Designing a minibinder against a bacterial COQ10 START domain protein

The target is a bacterial coenzyme Q-binding protein with a COQ10 START domain.

Target sequence: MSKVSISKTIDIPAKHFYAVVCDFEKYPEFISEITSAKTVSKKKEQVSFTLNLMKTFHYTLQFRTLENREVSWEMVESNLFKKNSGCWTLEPQNGKTKVTYTLDVEFGFFAPSMIVNAMVKKDMPRVVDRFETRSQALSKVK

The starting design is an 86-residue minibinder: DDEDEDEDDEEENKIIFELIEITLKISEKIVKILKIIVKILKKELEKAKDEKERKKLEKLIEKKENGIVGQKVFAKFLIQYKKENQ

Backbone model:
Amino acid sequence: MSKVSISKTIDIPAKHFYAVVCDFEKYPEFISEITSAKTVSKKKEQVSFTLNLMKTFHYTLQFRTLENREVSWEMVESNLFKKNSGCWTLEPQNGKTKVTYTLDVEFGFFAPSMIVNAMVKKDMPRVVDRFETRSQALSKVK
Amino acid sequence: DDEDEDEDDEEENKIIFELIEITLKISEKIVKILKIIVKILKKELEKAKDEKERKKLEKLIEKKENGIVGQKVFAKFLIQYKKENQ
């Protein structure tokens, strides 16, 4: 199985979580592994991300959105990934949101998919928690 | 229809740890091979005079060097994953 997914219901309206997910250039502020995020095409919704892991790695993603409901992406190019696609799905539930986060990742070096998927699946709750925490922090500003 | 997925998860974890051990050994050999390839490519780059050929060699060297670093980073993560999940 190449895709890994988790779901969590969070006490945040879908509109607020969606806004945080789509604020791509702010990711370095709350995702410590990402050192830079730059929009390279606004019309195509392409964003280039930089990771600093013993050396600088980069990847450019093409995003597609359905307002307040879905943010998905495919990889355009990378010097680290062979494949990087995923999706956030947001289901409103009486002021809360059921969030589903899906990833499909392959590296350009030797990394058996069974191992990669196990490691990714273990880390996914932390990713969701980071976006949840960011959304909560921005909601409390006023 | 038995709901014995917990037993299947334990068997999958055993397989994953065994695969990690094998993967670490393969990773060491891959890094050694990639380092040899990079040495060969750098010698070819020293000889190359055509600009298109030089750029092609430079990109290939960078790709192999990214593979070396990526492989080493992955090995570190595997070692840590073993420690945290044994």

The site on the target comprises loop residues L53 to K55, N79 and G108 to P112, strand residue F57, and a helix running through M114 to K122. Two binder helices face it, and every mutation below is in the binder. All structures and binding outcomes are computed, not measured.

1. T23→R/V69→E. T23, in helix 1, rests against target F110, P112 and I115; V69, in helix 2, against target K55 and F57. Which binds more tightly, this variant or the starting design? Prediction: the starting design, by far. The variant cannot be placed reliably on the target, probably because charges suit these largely nonpolar contacts poorly.

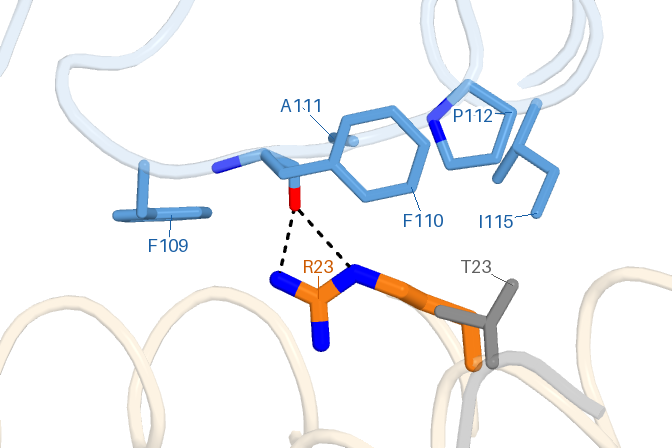
T23→R near target F110, P112 and I115, with the old side chain gray, the new one orange and target residues blue. Here and below, any dashes link polar atoms that lie close in one sampled model; the text goes by what most predictions agree on, which may be fewer bonds.

2. I30→Y/N66→Q. I30, in helix 1, touches target F110, and N66, in helix 2, hydrogen-bonds to target K55. Does this make a better or a worse binder? Prediction: neither; it stays comparable. Y30 keeps the F110 contact, while Q66 bonds to target N79 instead, apparently an even trade. The starting design is retained.

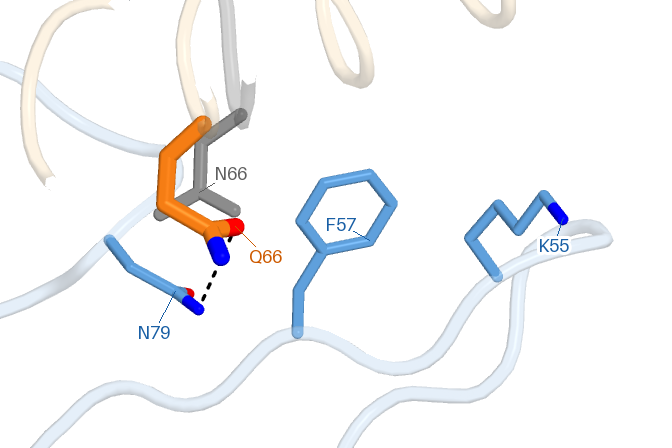
N66→Q near target K55, F57 and N79.

3. V69→L/Y81→R. V69 meets target K55 and F57, and Y81, further along helix 2, lies against target M119. Would this variant be preferred? Prediction: no, the starting design binds better. L69 loses F57, R81 brings positive charge near target K122, and binder N85 loses its hydrogen bond to that lysine. Poorer packing and repulsion may both contribute.

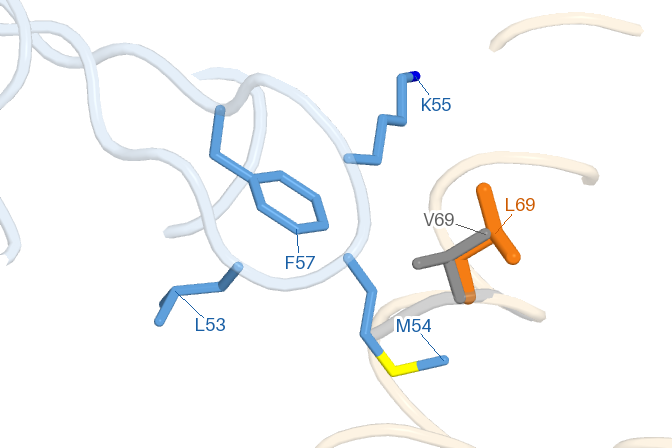
V69→L near target L53, M54, K55 and F57.

4. V73→I/F74→K. In helix 2, V73 touches target M54, and F74 nestles among target F109, A111 and V116. What is the effect on binding? Prediction: strongly unfavourable. No dependable binding arrangement emerges. Lysine in a hydrophobic pocket is the likelier cause, though it is not tested alone.

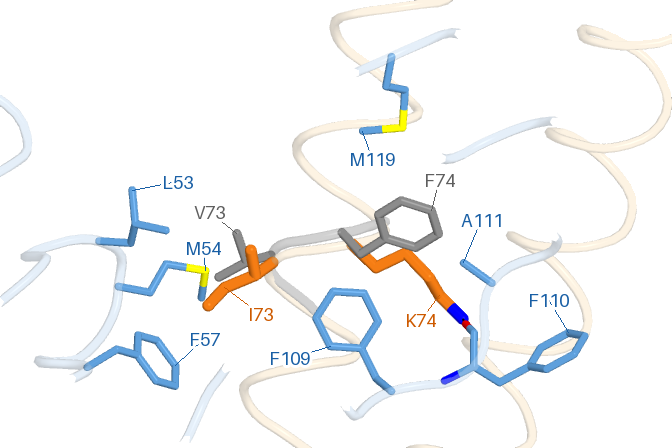
V73→I/F74→K near target L53, M54, F57, F109 and A111.

5. I20→E/F74→K. I20, in helix 1, leans on target I115, and F74 on target F109, A111 and V116. Which binds more tightly, the variant or the starting design? Prediction: the starting design, by a wide margin. The variant again finds no reliable placement, plausibly because burying either charge means stripping away its water.

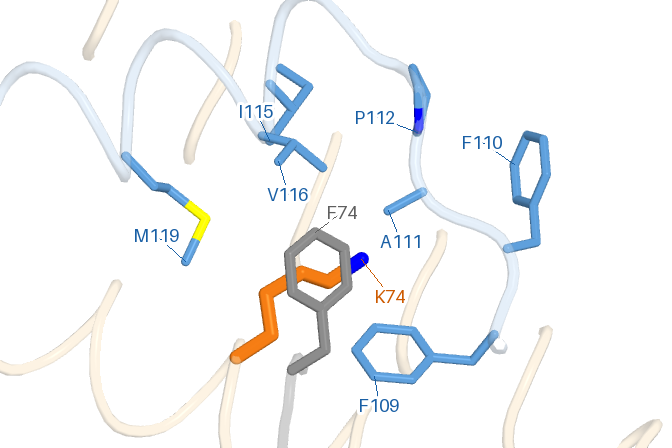
F74→K near target F109, A111, I115 and V116.

6. F77→T/L78→I. In helix 2, F77 contacts target M119, while L78 only grazes target I115 and M119. Is the result a better or a worse binder? Prediction: a better binder. T77 keeps M119, I78 settles against I115 and M119, and binder I16 gains target A118. The smaller and reshaped side chains may together fit the target helix more closely. This becomes the best design so far.

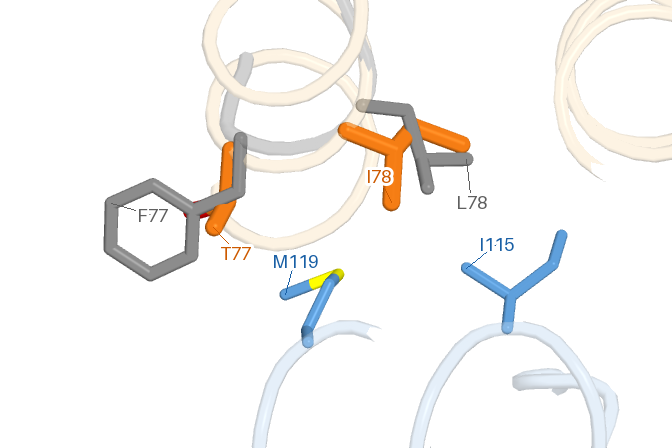
F77→T/L78→I near target I115 and M119.

7. I30→P/V69→I. I30 touches target F110, and V69 target K55 and F57. Would this variant be preferred over the best design so far? Prediction: no, it binds far less well. I69 keeps its partners and adds target M54, but P30 has no lasting target contact. Proline probably disrupts helix 1, since tyrosine was tolerated there.

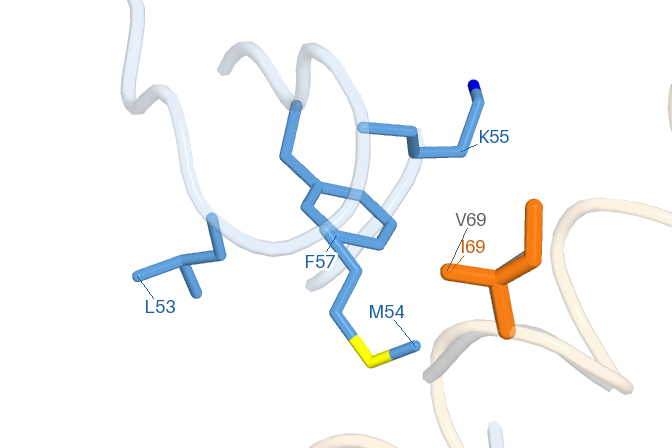
V69→I near target L53, M54, K55 and F57.

8. I20→K/G70→I. I20 contacts target I115, and G70, in helix 2, just brushes target F57 and F109. How does binding respond? Prediction: it suffers severely. The complex cannot be modelled with confidence. Lysine may sit badly against I115, and isoleucine may not fit where glycine had no side chain.

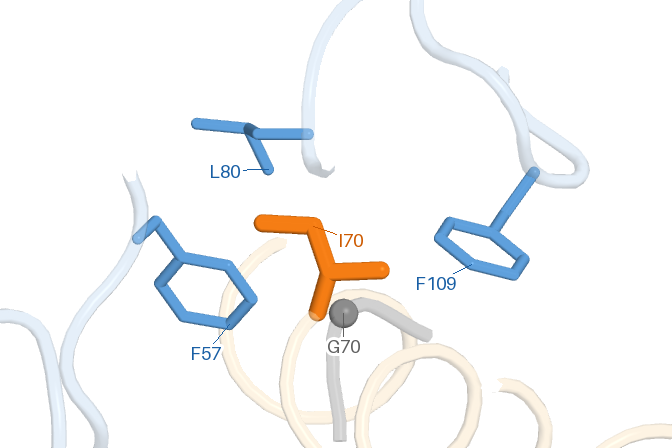
G70→I near target F57, L80 and F109.

9. N66→D/V73→M. N66 hydrogen-bonds to target K55, and V73 now touches target L53 and M54. Which binds more tightly, the variant or the best design so far? Prediction: the variant. D66 forms a salt bridge with K55, and M73 extends to target F57. Charge pairing and added packing could each help. Both mutations are carried forward.

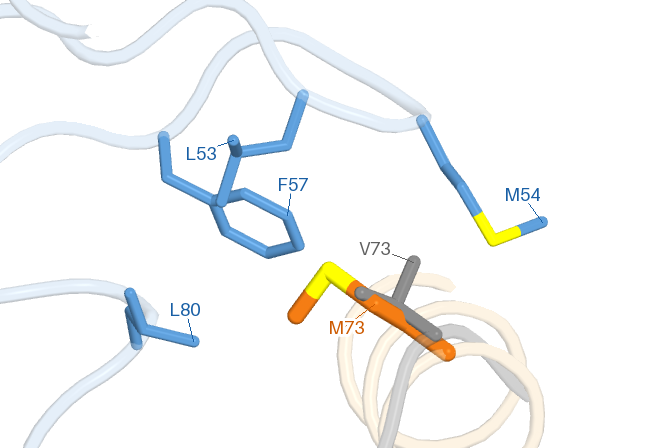
V73→M near target L53, M54, F57 and L80.

10. I26→M/V69→P. I26, in helix 1, lies against target F110, and V69 against target K55 and F57. Do these make a better or a worse binder? Prediction: a worse binder. M26 retains F110, but P69 loses F57. Lacking a backbone NH, proline may also distort helix 2.

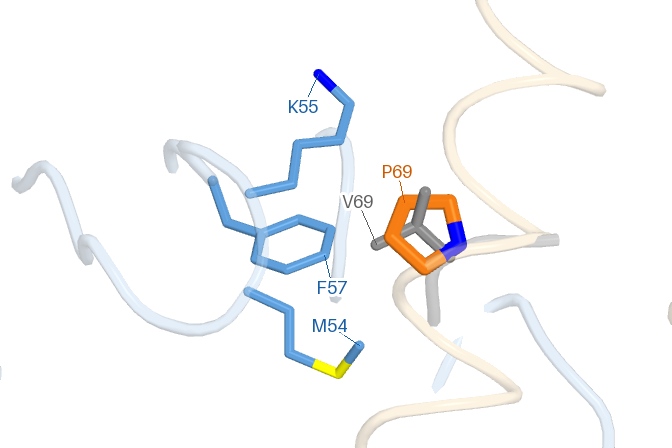
V69→P near target M54, K55 and F57.

11. I20→L/Y81→M. I20 touches target I115, while Y81 now spans target A118, M119 and K122. Would this variant be preferred? Prediction: no, the best design so far binds better. L20 still meets I115, but M81 keeps only M119, and binder N85 loses hold of K122. The broad tyrosine ring seems to support this end of the interface.

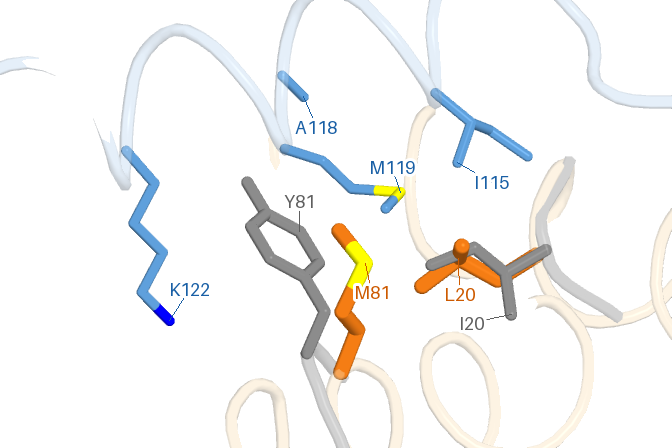
I20→L/Y81→M near target I115, A118, M119 and K122.

12. I16→V/T23→V. In helix 1, I16 contacts target M114, and T23 target F110, P112 and I115. What is the effect on binding? Prediction: unfavourable. Yet V23 keeps the same partners, V16 adds target I115 and A118, and binder I78 picks up target M119. The contacts do not explain the decline.

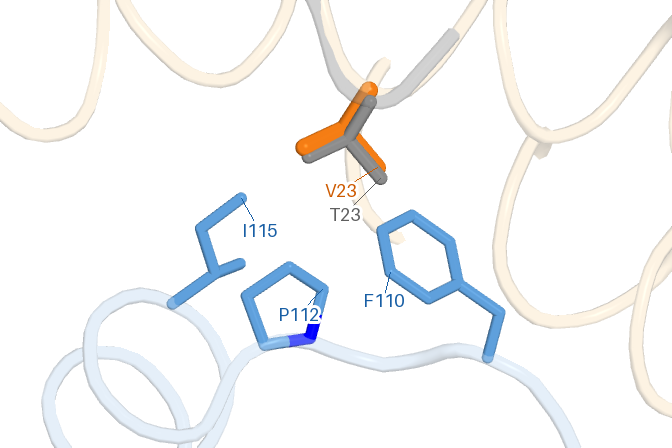
T23→V near target F110, P112 and I115.

13. V69→A/F74→L. V69 meets target K55 and F57, and F74 now contacts target F109, A111, I115, V116 and M119. Which binds more tightly, the variant or the best design so far? Prediction: the best design so far. L74 reaches only F109 and A111, and both A69 and binder M73 lose F57. The smaller side chains probably leave the interface underfilled.

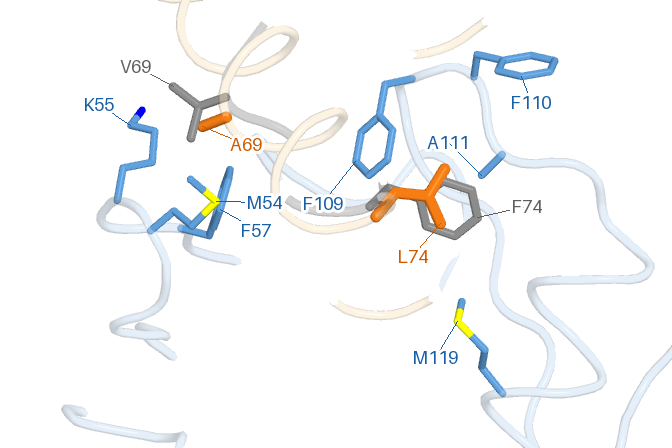
V69→A/F74→L near target K55, F57, F109, A111 and M119.

14. G67→Y/M73→V. G67, in helix 2, skims target F109, and M73 touches target L53, M54 and F57. Is this a better or a worse binder? Prediction: a better binder. Y67 lies against target G108 and F109 and hydrogen-bonds to the F110 backbone, while V73 gives up F57. The tyrosine is the likelier source of the gain, though it is not isolated. This becomes the best design so far.

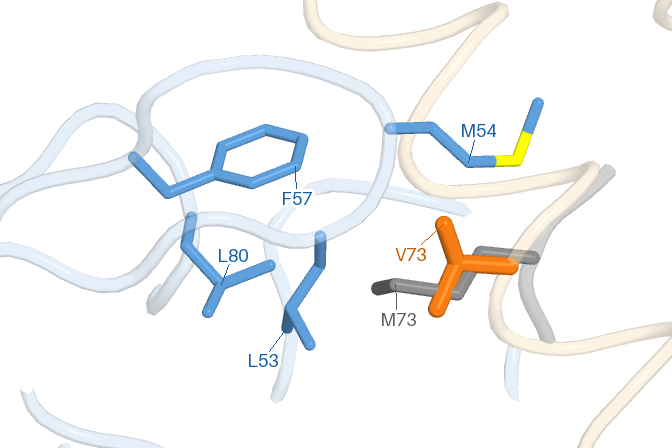
M73→V near target L53, M54, F57 and L80.

15. I26→V/Y67→P. I26 contacts target F110, and Y67 holds the target loop from G108 to F110. Would this variant be preferred? Prediction: no, the best design so far binds better. V26 still touches F110, but P67 hardly reaches the loop and loses the hydrogen bond, which probably accounts for the drop.

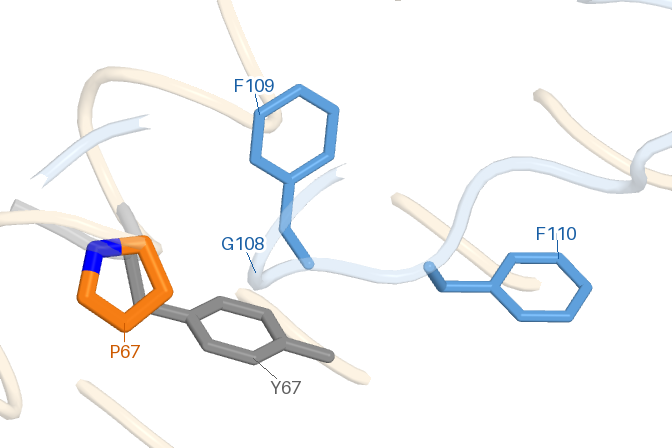
Y67→P near target G108, F109 and F110.

16. D9→E/L19→A. In helix 1, D9 has no persistent target contact, and L19 rests on target M114 and I115. How does binding respond? Prediction: it is essentially unaltered. E9 stays clear and A19 keeps I115, while both A19 and binder I16 lose M114, suggesting that this methionine contributes little. Neither mutation is kept.

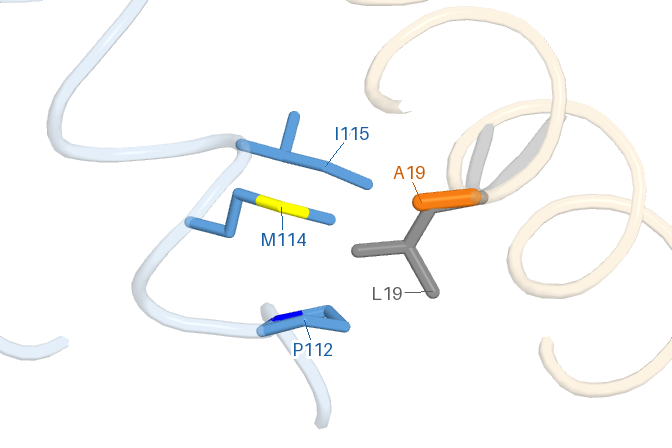
L19→A near target P112, M114 and I115.

17. Y67→L/Y81→R. Y67 holds target G108 to F110, and Y81 covers target A118, M119 and K122. Which binds more tightly, the variant or the best design so far? Prediction: the best design so far. L67 keeps the packing but not the hydrogen bond, and binder I78 loses target I115 and M119. R81 forms a salt bridge with target D123, which apparently cannot offset these losses.

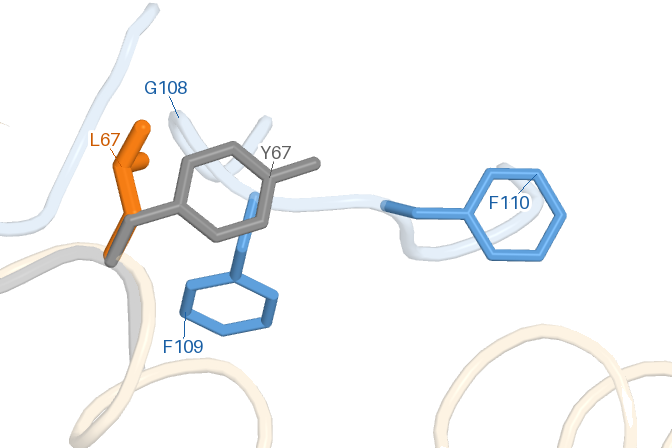
Y67→L near target G108, F109 and F110.

18. D66→N/Q71→I. D66 pairs with target K55 and now hydrogen-bonds to target N79. Q71, in helix 2, touches target F109 and F110 and hydrogen-bonds to the F110 backbone. Is this a better or a worse binder? Prediction: a much worse binder. N66 hydrogen-bonds to K55 without the salt bridge, I71 keeps only F109, and binder Y67 shifts its bond to the target G108 backbone. Leaving the F110 backbone without these partners probably adds to the cost of the lost charge pair.

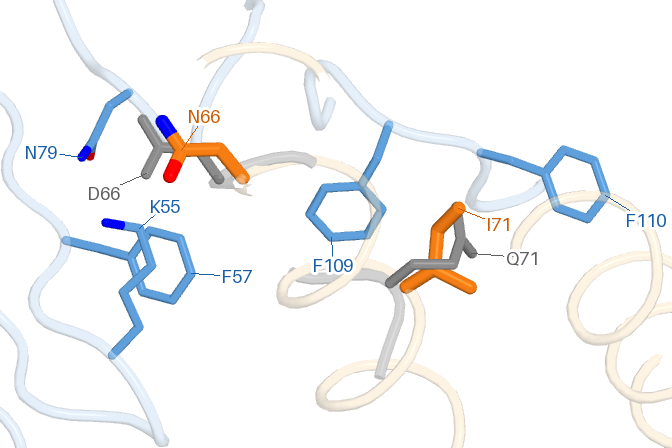
D66→N/Q71→I near target K55, N79, F109 and F110.

The best design overall is variant 14, carrying N66→D/G67→Y/F77→T/L78→I, with position 73 back at valine. Its interface is modelled with confidence, and it is predicted to bind far better than the starting design.

Final sequence: DDEDEDEDDEEENKIIFELIEITLKISEKIVKILKIIVKILKKELEKAKDEKERKKLEKLIEKKEDYIVGQKVFAKTIIQYKKENQ

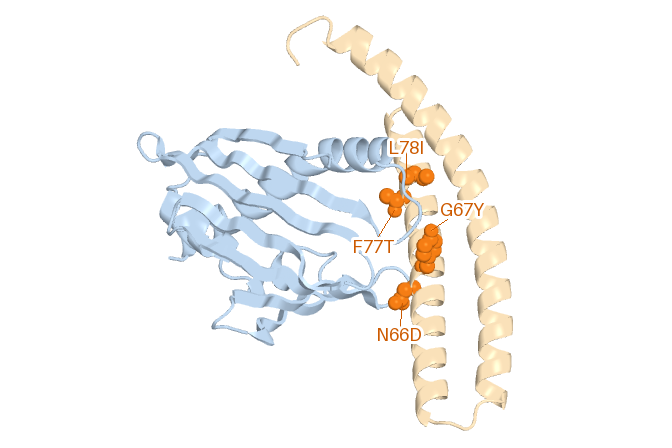
The final complex, with the target pale blue, the binder pale orange and side chains that differ from the start as orange spheres.

What does this target want? Because the mutations came in pairs, each position's role is an inference. The predictions favour a hydrophobic centre, with binder F74 filling the pocket by target F109, A111 and V116, I20 against target I115, and I26 and I30 against target F110. They favour compact side chains at binder 69, 77 and 78 (valine, threonine and isoleucine), and the ring of Y81 along the target helix.

Around that centre, they favour specific polar partners: binder D66 for target K55, and Y67 and Q71 for the target F110 backbone. Binder positions 9 and 19 appear forgiving, and 30 accepts tyrosine. The predictions argue against charges at 20, 23, 69 and 74, arginine at 81, proline in either helix, and possibly bulk at 70. Even conservative swaps at 16, 20, 23 and 69 appear in variants predicted to bind less well, so hydrophobicity alone is a poor guide to fit.